Q: The target is large ribosomal subunit protein uL29 from an Acidobacteriota bacterium.

Target sequence: MNKMKAEKVREMKAEDILDDINTLEKELMHLRMENRIGTAENPLEIRHKRRTIARMKTILGELERKQGE

Starting antibody Fv, with heavy (HC) and light (LC) chains each numbered sequentially: VH: QVQLQESGPGLVKPSETLSLTCTVSGGSLNSERDAWGWIRQPPGKGLEWIGSIDSSGSTNYNPSLKSRVTISVDTSKNQFSLKMNSMTAADTAVYYCARIALILDYSVGVWSLSSPRYWGQGTLVTVSS VL: QSALTQPPSVSGAPGQRVAISCTGSSANIDPLSFFHWYQQLPRTAPKLLIYGNKNRFSGVPDRFSGSQSGTSASLVITGLQPEDEADYFCQSTDLSLNALVFGTGTKVTVL

Here is the predicted structure of the unmutated complex.
Amino acid sequence: MNKMKAEKVREMKAEDILDDINTLEKELMHLRMENRIGTAENPLEIRHKRRTIARMKTILGELERKQGE
Amino acid sequence: QVQLQESGPGLVKPSETLSLTCTVSGGSLNSERDAWGWIRQPPGKGLEWIGSIDSSGSTNYNPSLKSRVTISVDTSKNQFSLKMNSMTAADTAVYYCARIALILDYSVGVWSLSSPRYWGQGTLVTVSS
Amino acid sequence: QSALTQPPSVSGAPGQRVAISCTGSSANIDPLSFFHWYQQLPRTAPKLLIYGNKNRFSGVPDRFSGSQSGTSASLVITGLQPEDEADYFCQSTDLSLNALVFGTGTKVTVL
């Protein structure tokens, strides 16, 4: 799993940040469905995706506030 | 704003090679998050993706066209190009260049084509003798 | 590669709701694929309306919305306006081929 640093996310366009959030959320939903049907779970991957999503959402909010100034 | 503009001949004879160029302004061809591609639309018909090239120079082509198509980049002019060999009347269409967003699969680190977000205005290419 | 199937046309009166379906199959659409939607006014280039299933592109009115269910997608236009009369295309990616796949197109007529 690739780590996305906050500095790199701040250089992204808002639409690209939203694409990555959507992709990660869809991947996370798939991982959870695999767990429900007895497929082996990777709890570290789930945690990494959650943290990455949270970081991206925070930075997206920062960018939207700056554009509203 | 990113702007794309197609240029090239509007008339091509059967069996000859189409050569189109797309000039990009307001943005760079070097972004790892973008591919640059060509999409065509026969008059009154639907859209067909032709192919694309990414910042590493890697190309993807529509399998039905792959044997006739070459896409290349000239970074010094901020341009990318389409060559399509062996043109026929069935290739008469409006040709669009586009900036295509890439998305990353974070689990495996692989980029995939997503959506053409910025389009040129299109140029009609007619194949006629 | 197969196109995504759309109805050839739909119609509605001003102010009404119309929905456009976009049907894929497991043969060309992966569960992780996203759907995108384009509006094409006569004699113009397509314009992105919706990306990533549900996100409106810059400048797109909130009367346009999108959704995905399985290998299929839907575009909904509420409060239909005369200027919405256009062709609409869905698009996704065949991830196994890394190839763009467009829908067959739907003409929206405003009565």

A: All structures and outcomes here are computed predictions about the binding interface, not measurements.

Q: HC Arg117, in CDR-H3, forms a salt bridge with target Asp19. Does Arg117Lys give the target a stronger partner than the starting design?

A: No, a weaker one is predicted, with no reliable pose. Lysine keeps the charge, so arginine's reach or forked tip may matter.

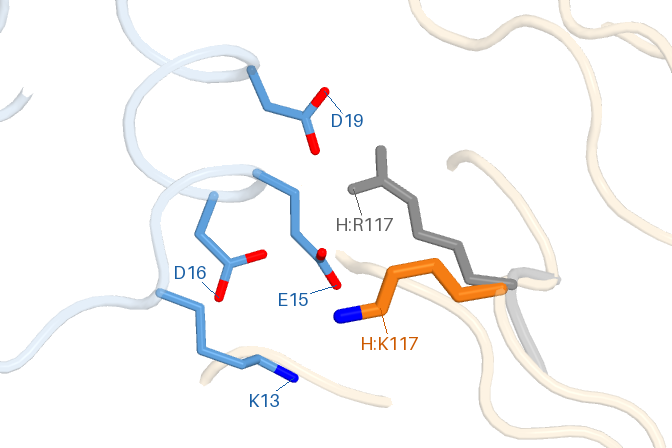
HC Arg117Lys overlaid on the earlier pose near target Lys13, Glu15, Asp16 and Asp19, with the old side chain gray, the new orange and target residues blue. Here and below, any dashes link polar atoms that lie close in one sampled model; a bond that most other predictions lack is treated as absent in the text.

Q: LC Asn55, in CDR-L2, rests against target Leu18. True or false: Asn55Tyr would favor binding.

A: False; predicted binding is about the same. Tyrosine touches target Leu18 and Asn22, and the LC Gly52 backbone gains a hydrogen bond to that asparagine, without evident benefit. The starting design remains the incumbent, the best so far.

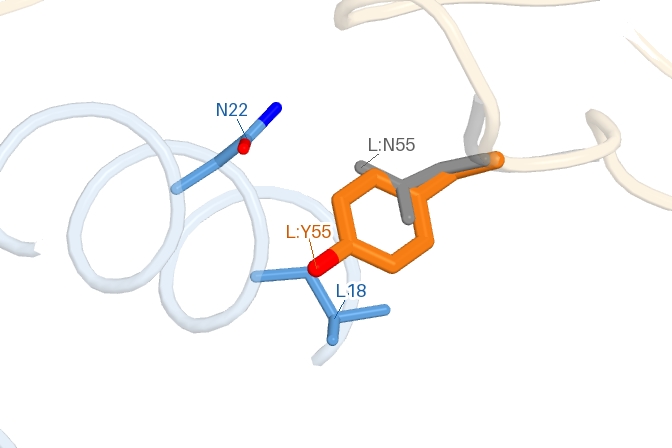
LC Asn55Tyr with target Leu18 and Asn22.

Q: HC Leu104, in CDR-H3, grazes target Thr23 and Glu27. Might the Leu104Tyr variant be expected to bind more poorly?

A: No; binding should be similar, so leucine stays. Tyrosine only brushes target Asp20 and Thr23, while HC Ser107 gains a hydrogen bond to target Glu27. Position 104 seems too peripheral to matter much.

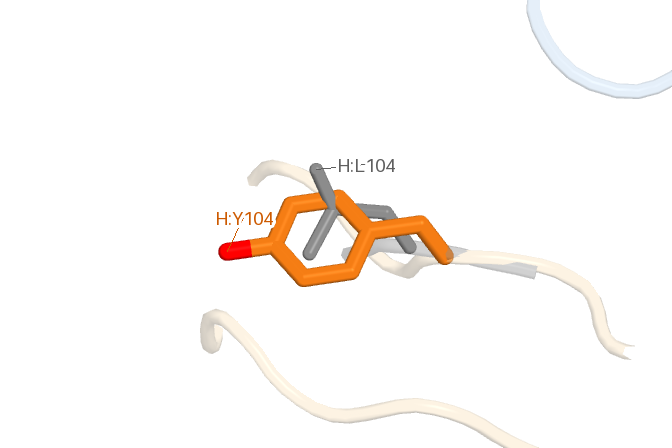
HC Leu104Tyr, with no target residue close enough to draw.

Q: LC Phe34, in CDR-L1, lies against target Asn22, Thr23 and Lys26. How does Phe34Gln change affinity?

A: The prediction is that it lowers it, and no convincing pose emerges. A flexible polar amide probably cannot replace a flat ring against this helix.

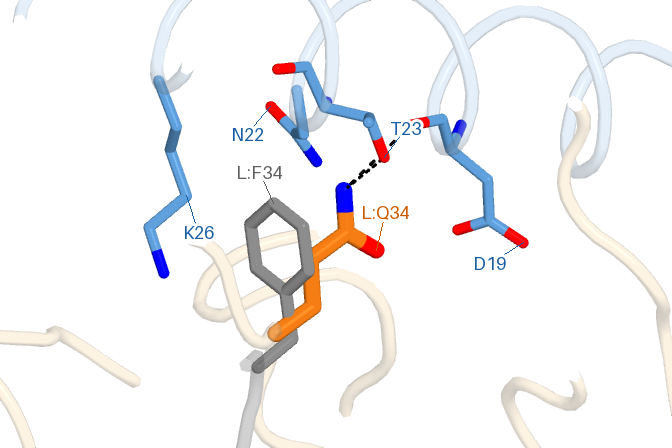
LC Phe34Gln with target Asp19, Asn22, Thr23 and Lys26.

Q: LC Pro31, in CDR-L1, hydrogen-bonds through its backbone to target Lys26. Does Pro31Thr strengthen, weaken or preserve binding?

A: It preserves it, by this estimate, and is not adopted. Threonine makes no consistent contact, while HC Arg33 gains one with target Met12. The lost bond appears dispensable or compensated.

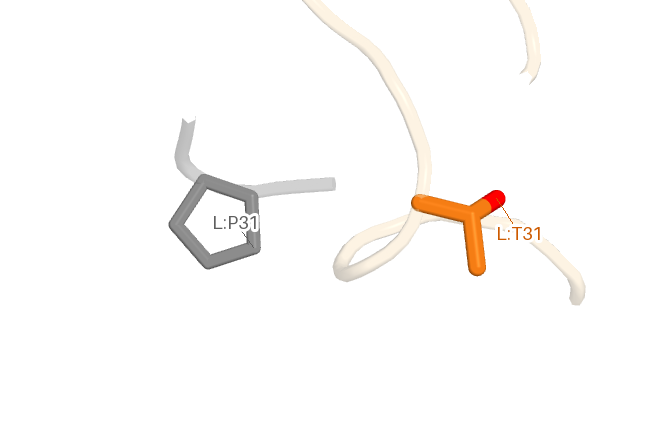
LC Pro31Thr, with the old binder overlaid on the new pose and no target residue close enough to draw.

Q: HC Ile103, in CDR-H3, sits against target Asp19. Is Ile103Leu likely to hurt the interaction?

A: No, it is predicted to help, and this variant becomes the incumbent. Leucine touches the same aspartate, so the contacts don't explain the gain. Branching farther from the backbone may suit the loop.

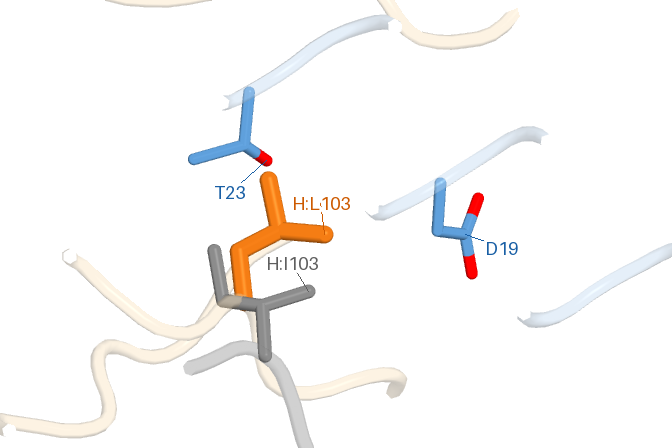
HC Ile103Leu with target Asp19 and Thr23.

Q: In the incumbent, HC Arg33 of CDR-H1 leans on target Asp16 and forms salt bridges with it and Asp20. Does Arg33Pro make a stronger partner?

A: No, a far weaker one is predicted, without a dependable pose. Proline cannot pair with those acids and may also distort the loop.

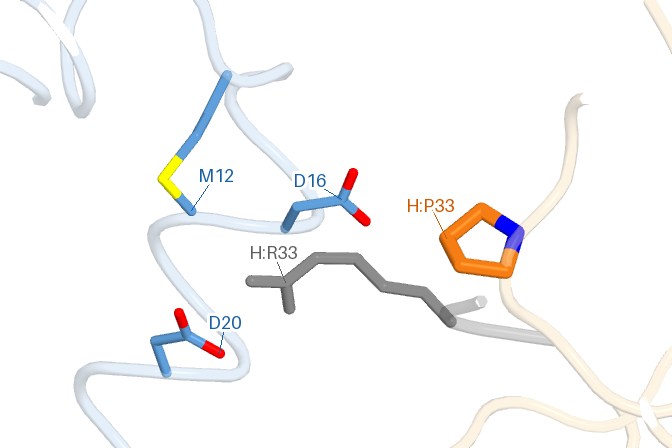
HC Arg33Pro overlaid on the earlier pose near target Met12, Asp16 and Asp20.

Q: LC Phe34 still contacts target Asn22, Thr23 and Lys26. True or false: relative to the incumbent, Phe34Trp would favor binding.

A: False; it is predicted to disfavor binding, and the pose is uncertain. Aromatic character alone seems insufficient, and the double ring may be too bulky.

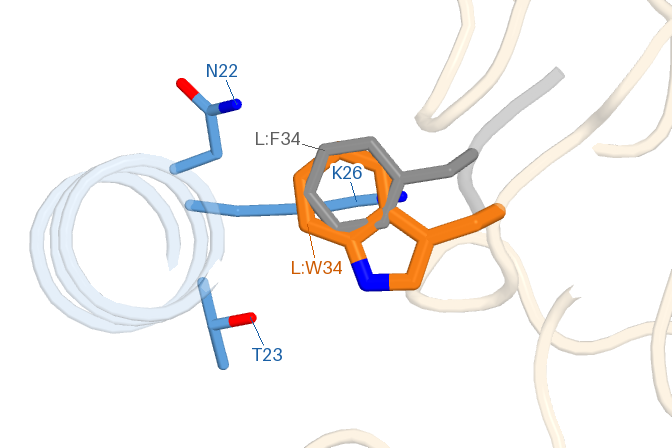
LC Phe34Trp with target Asn22, Thr23 and Lys26.

Q: HC Tyr106, in CDR-H3, touches target Asp20 and Leu24, hydrogen-bonds to Asp20, and bonds through its backbone to Glu27. Might Tyr106Phe be expected to bind more poorly?

A: No; it should bind far better, making it the new incumbent. Phenylalanine keeps the backbone bond and lies against target Asp20, Thr23, Leu24 and Glu27, and LC Leu32 now reaches that glutamate too. Shedding the hydroxyl probably lets the ring settle more snugly, outweighing the lost bond to Asp20.

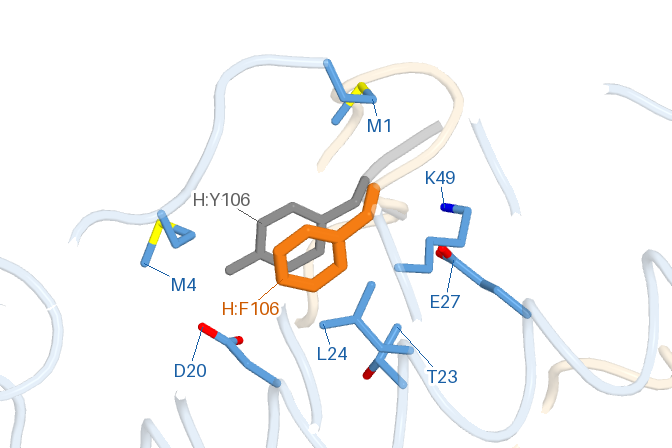
HC Tyr106Phe with target Met1, Met4, Asp20, Thr23, Leu24, Glu27 and Lys49.

Q: LC Phe34 remains against target Asn22, Thr23 and Lys26. How does Phe34Tyr change affinity?

A: It sharply lowers predicted affinity, leaving no trustworthy pose. The added hydroxyl may lack room or a bonding partner.

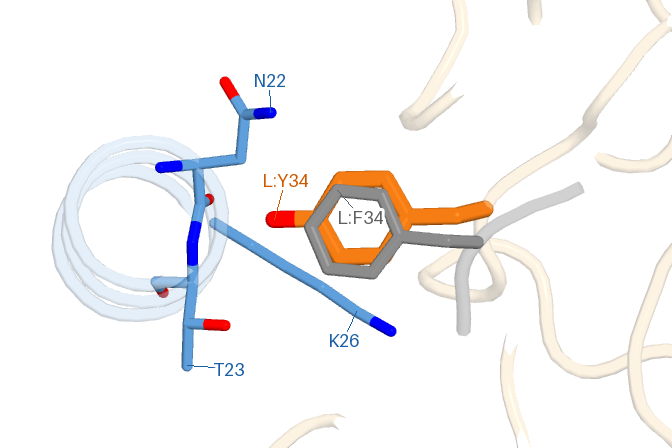
LC Phe34Tyr with target Asn22, Thr23 and Lys26.

Q: HC Arg33 still pairs with target Asp16 and Asp20. Does Arg33Asn strengthen, weaken or preserve binding?

A: It weakens it greatly, by this estimate, and no clear pose is found. Asparagine lacks proline's rigidity yet also fares badly, which points to the loss of a long, positive side chain.

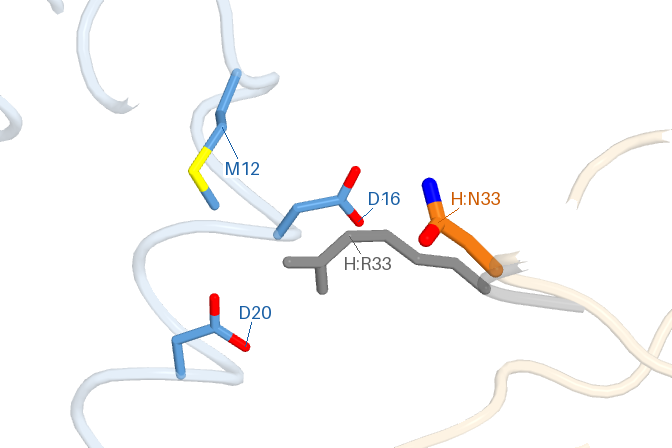
HC Arg33Asn overlaid on the earlier pose near target Met12, Asp16 and Asp20.

Q: HC Asp105, in CDR-H3, sits near target Glu27, which is also negative. Is Asp105Asn likely to hurt the interaction?

A: No, it is expected to help, and it joins the incumbent. Asparagine hardly touches the glutamate, so the gain probably comes from removing repulsion while keeping a similar shape.

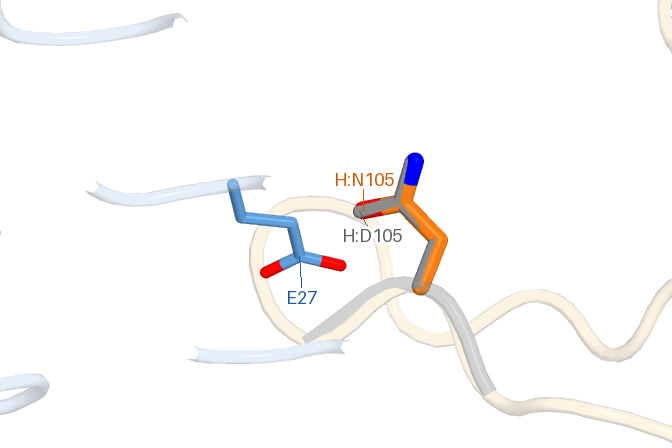
HC Asp105Asn with target Glu27.

Q: In this incumbent, LC Phe34 touches target Thr23 and Lys26. Does Phe34Tyr make a stronger partner on this background?

A: No, again a far weaker one is predicted. Tyrosine keeps only the Lys26 contact. HC Phe106 loses its packing against target Glu27, and LC Pro31 its contact with target His30. New hydrogen bonds, from HC Arg33 to the target Asp16 backbone and from the LC Pro31 backbone to target Lys26, don't compensate. The hydroxyl seems to shift the wider interface.

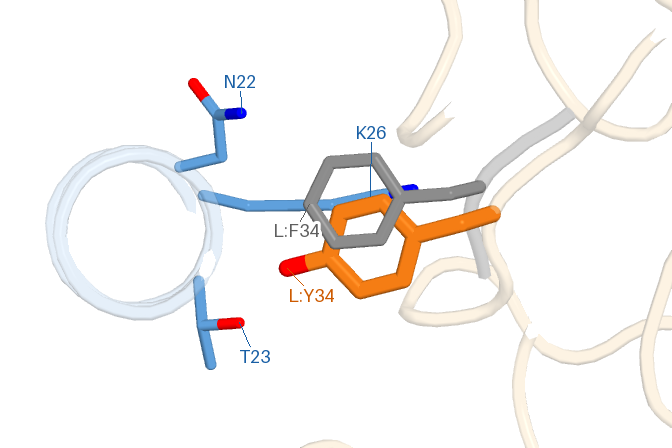
LC Phe34Tyr with target Asn22, Thr23 and Lys26.

Q: HC Phe106 covers target Asp20, Thr23, Leu24 and Glu27, with a backbone bond to the last. True or false: Phe106Asn would favor binding.

A: False; the prediction is weaker binding. Asparagine keeps the backbone bond and adds a hydrogen bond to Glu27, but lies against only Leu24 and Glu27. HC Ser107 also loses its bond to target Lys49. The extra polar contact apparently cannot replace the ring's coverage.

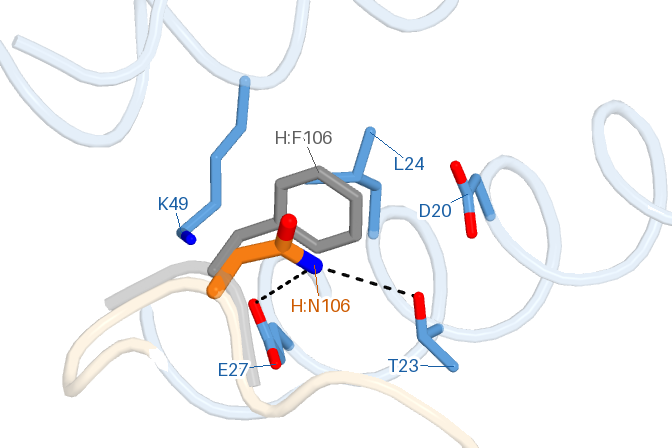
HC Phe106Asn with target Asp20, Thr23, Leu24, Glu27 and Lys49.

Q: Starting from those same HC Phe106 contacts, might Phe106Leu be expected to bind more poorly?

A: Yes, much poorer binding is expected. Leucine touches only target Glu27 and loses the backbone bond. HC Ser107 loses its bonds to target Glu45 and Lys49, and LC Pro31 leaves target His30. Since even asparagine fares better, hydrophobicity alone seems insufficient; the flat ring may hold the loop in place.

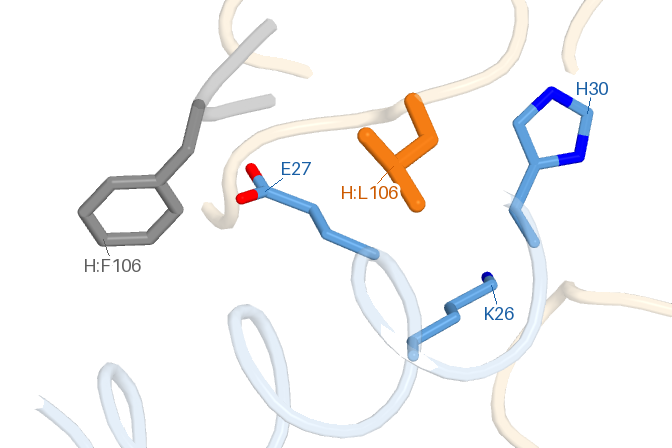
HC Phe106Leu near target Lys26, Glu27 and His30, with the old binder overlaid on the new pose.

Q: HC Arg117 retains its salt bridge with target Asp19. How does Arg117Trp change affinity?

A: It lowers predicted affinity steeply, with no credible pose. Tryptophan is bulky and uncharged. Together with the lysine result, this suggests that both arginine's charge and its geometry count.

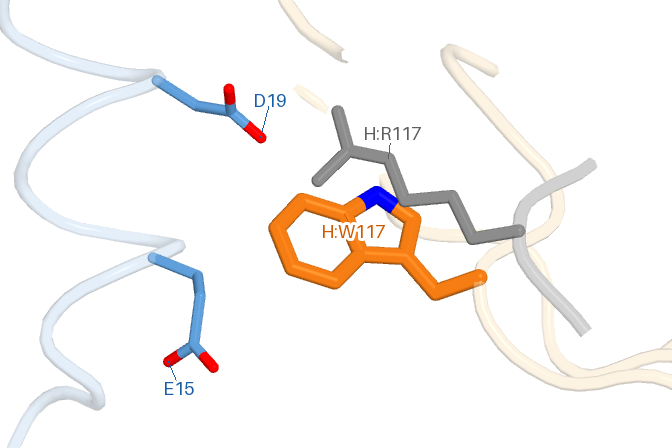
HC Arg117Trp with target Glu15 and Asp19.

Q: LC Asn55 now only skims target Asn22. Does Asn55Phe strengthen, weaken or preserve binding?

A: It preserves it, by this estimate, so the incumbent stands. As with tyrosine, the ring meets target Leu18 and Asn22, and the LC Gly52 backbone bonds to that asparagine. Extra contact here apparently adds little.

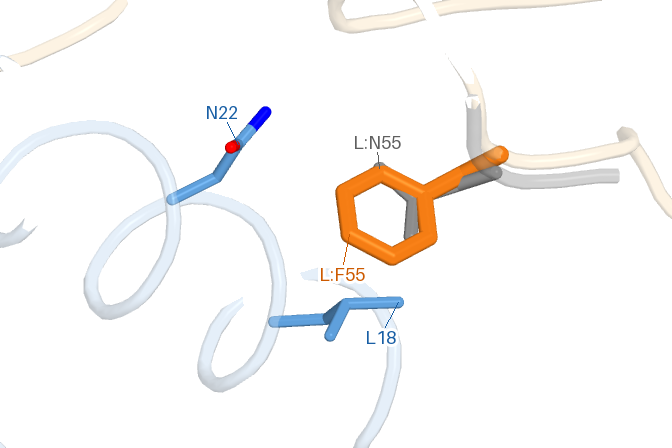
LC Asn55Phe with target Leu18 and Asn22.

Q: Which design is best overall?

A: The one carrying HC Ile103Leu, Asp105Asn and Tyr106Phe, with the LC unchanged. It is predicted to bind far better than the start, with moderate confidence in the modelled interface.

Final sequences: VH: QVQLQESGPGLVKPSETLSLTCTVSGGSLNSERDAWGWIRQPPGKGLEWIGSIDSSGSTNYNPSLKSRVTISVDTSKNQFSLKMNSMTAADTAVYYCARIALLLNFSVGVWSLSSPRYWGQGTLVTVSS VL: QSALTQPPSVSGAPGQRVAISCTGSSANIDPLSFFHWYQQLPRTAPKLLIYGNKNRFSGVPDRFSGSQSGTSASLVITGLQPEDEADYFCQSTDLSLNALVFGTGTKVTVL

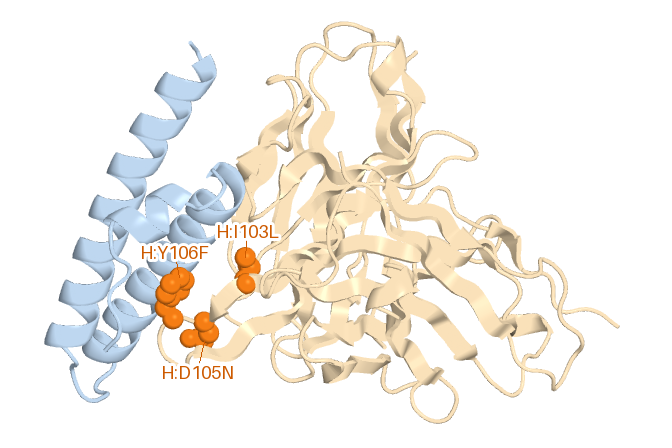
The final complex, with the target pale blue, the binder pale orange and side chains that differ from the start as orange spheres.

Q: What does this target want from a binder?

A: The predictions favor arginines at HC 33 and 117, pairing with target Asp16 and Asp20, and with Asp19, respectively. They also favor two phenylalanines: HC 106 across target Asp20, Thr23, Leu24 and Glu27, and LC 34 against target Thr23 and Lys26. Leucine is preferred to isoleucine at HC 103, and neutral asparagine to aspartate at HC 105, beside target Glu27.

Hydrogen bonds complete the modelled interface, from HC Ser107 to target Glu45 and Lys49, and from LC Gln68 and the LC Ser33 backbone to target Lys26. The mutations tried at HC 104, LC 31 and LC 55 make little difference.

The predictions argue against replacing either arginine, even with lysine at HC 117, and against negative charge at HC 105. They also disfavor adding a hydroxyl to either phenylalanine, enlarging the ring at LC 34, or trading either ring for a nonaromatic side chain.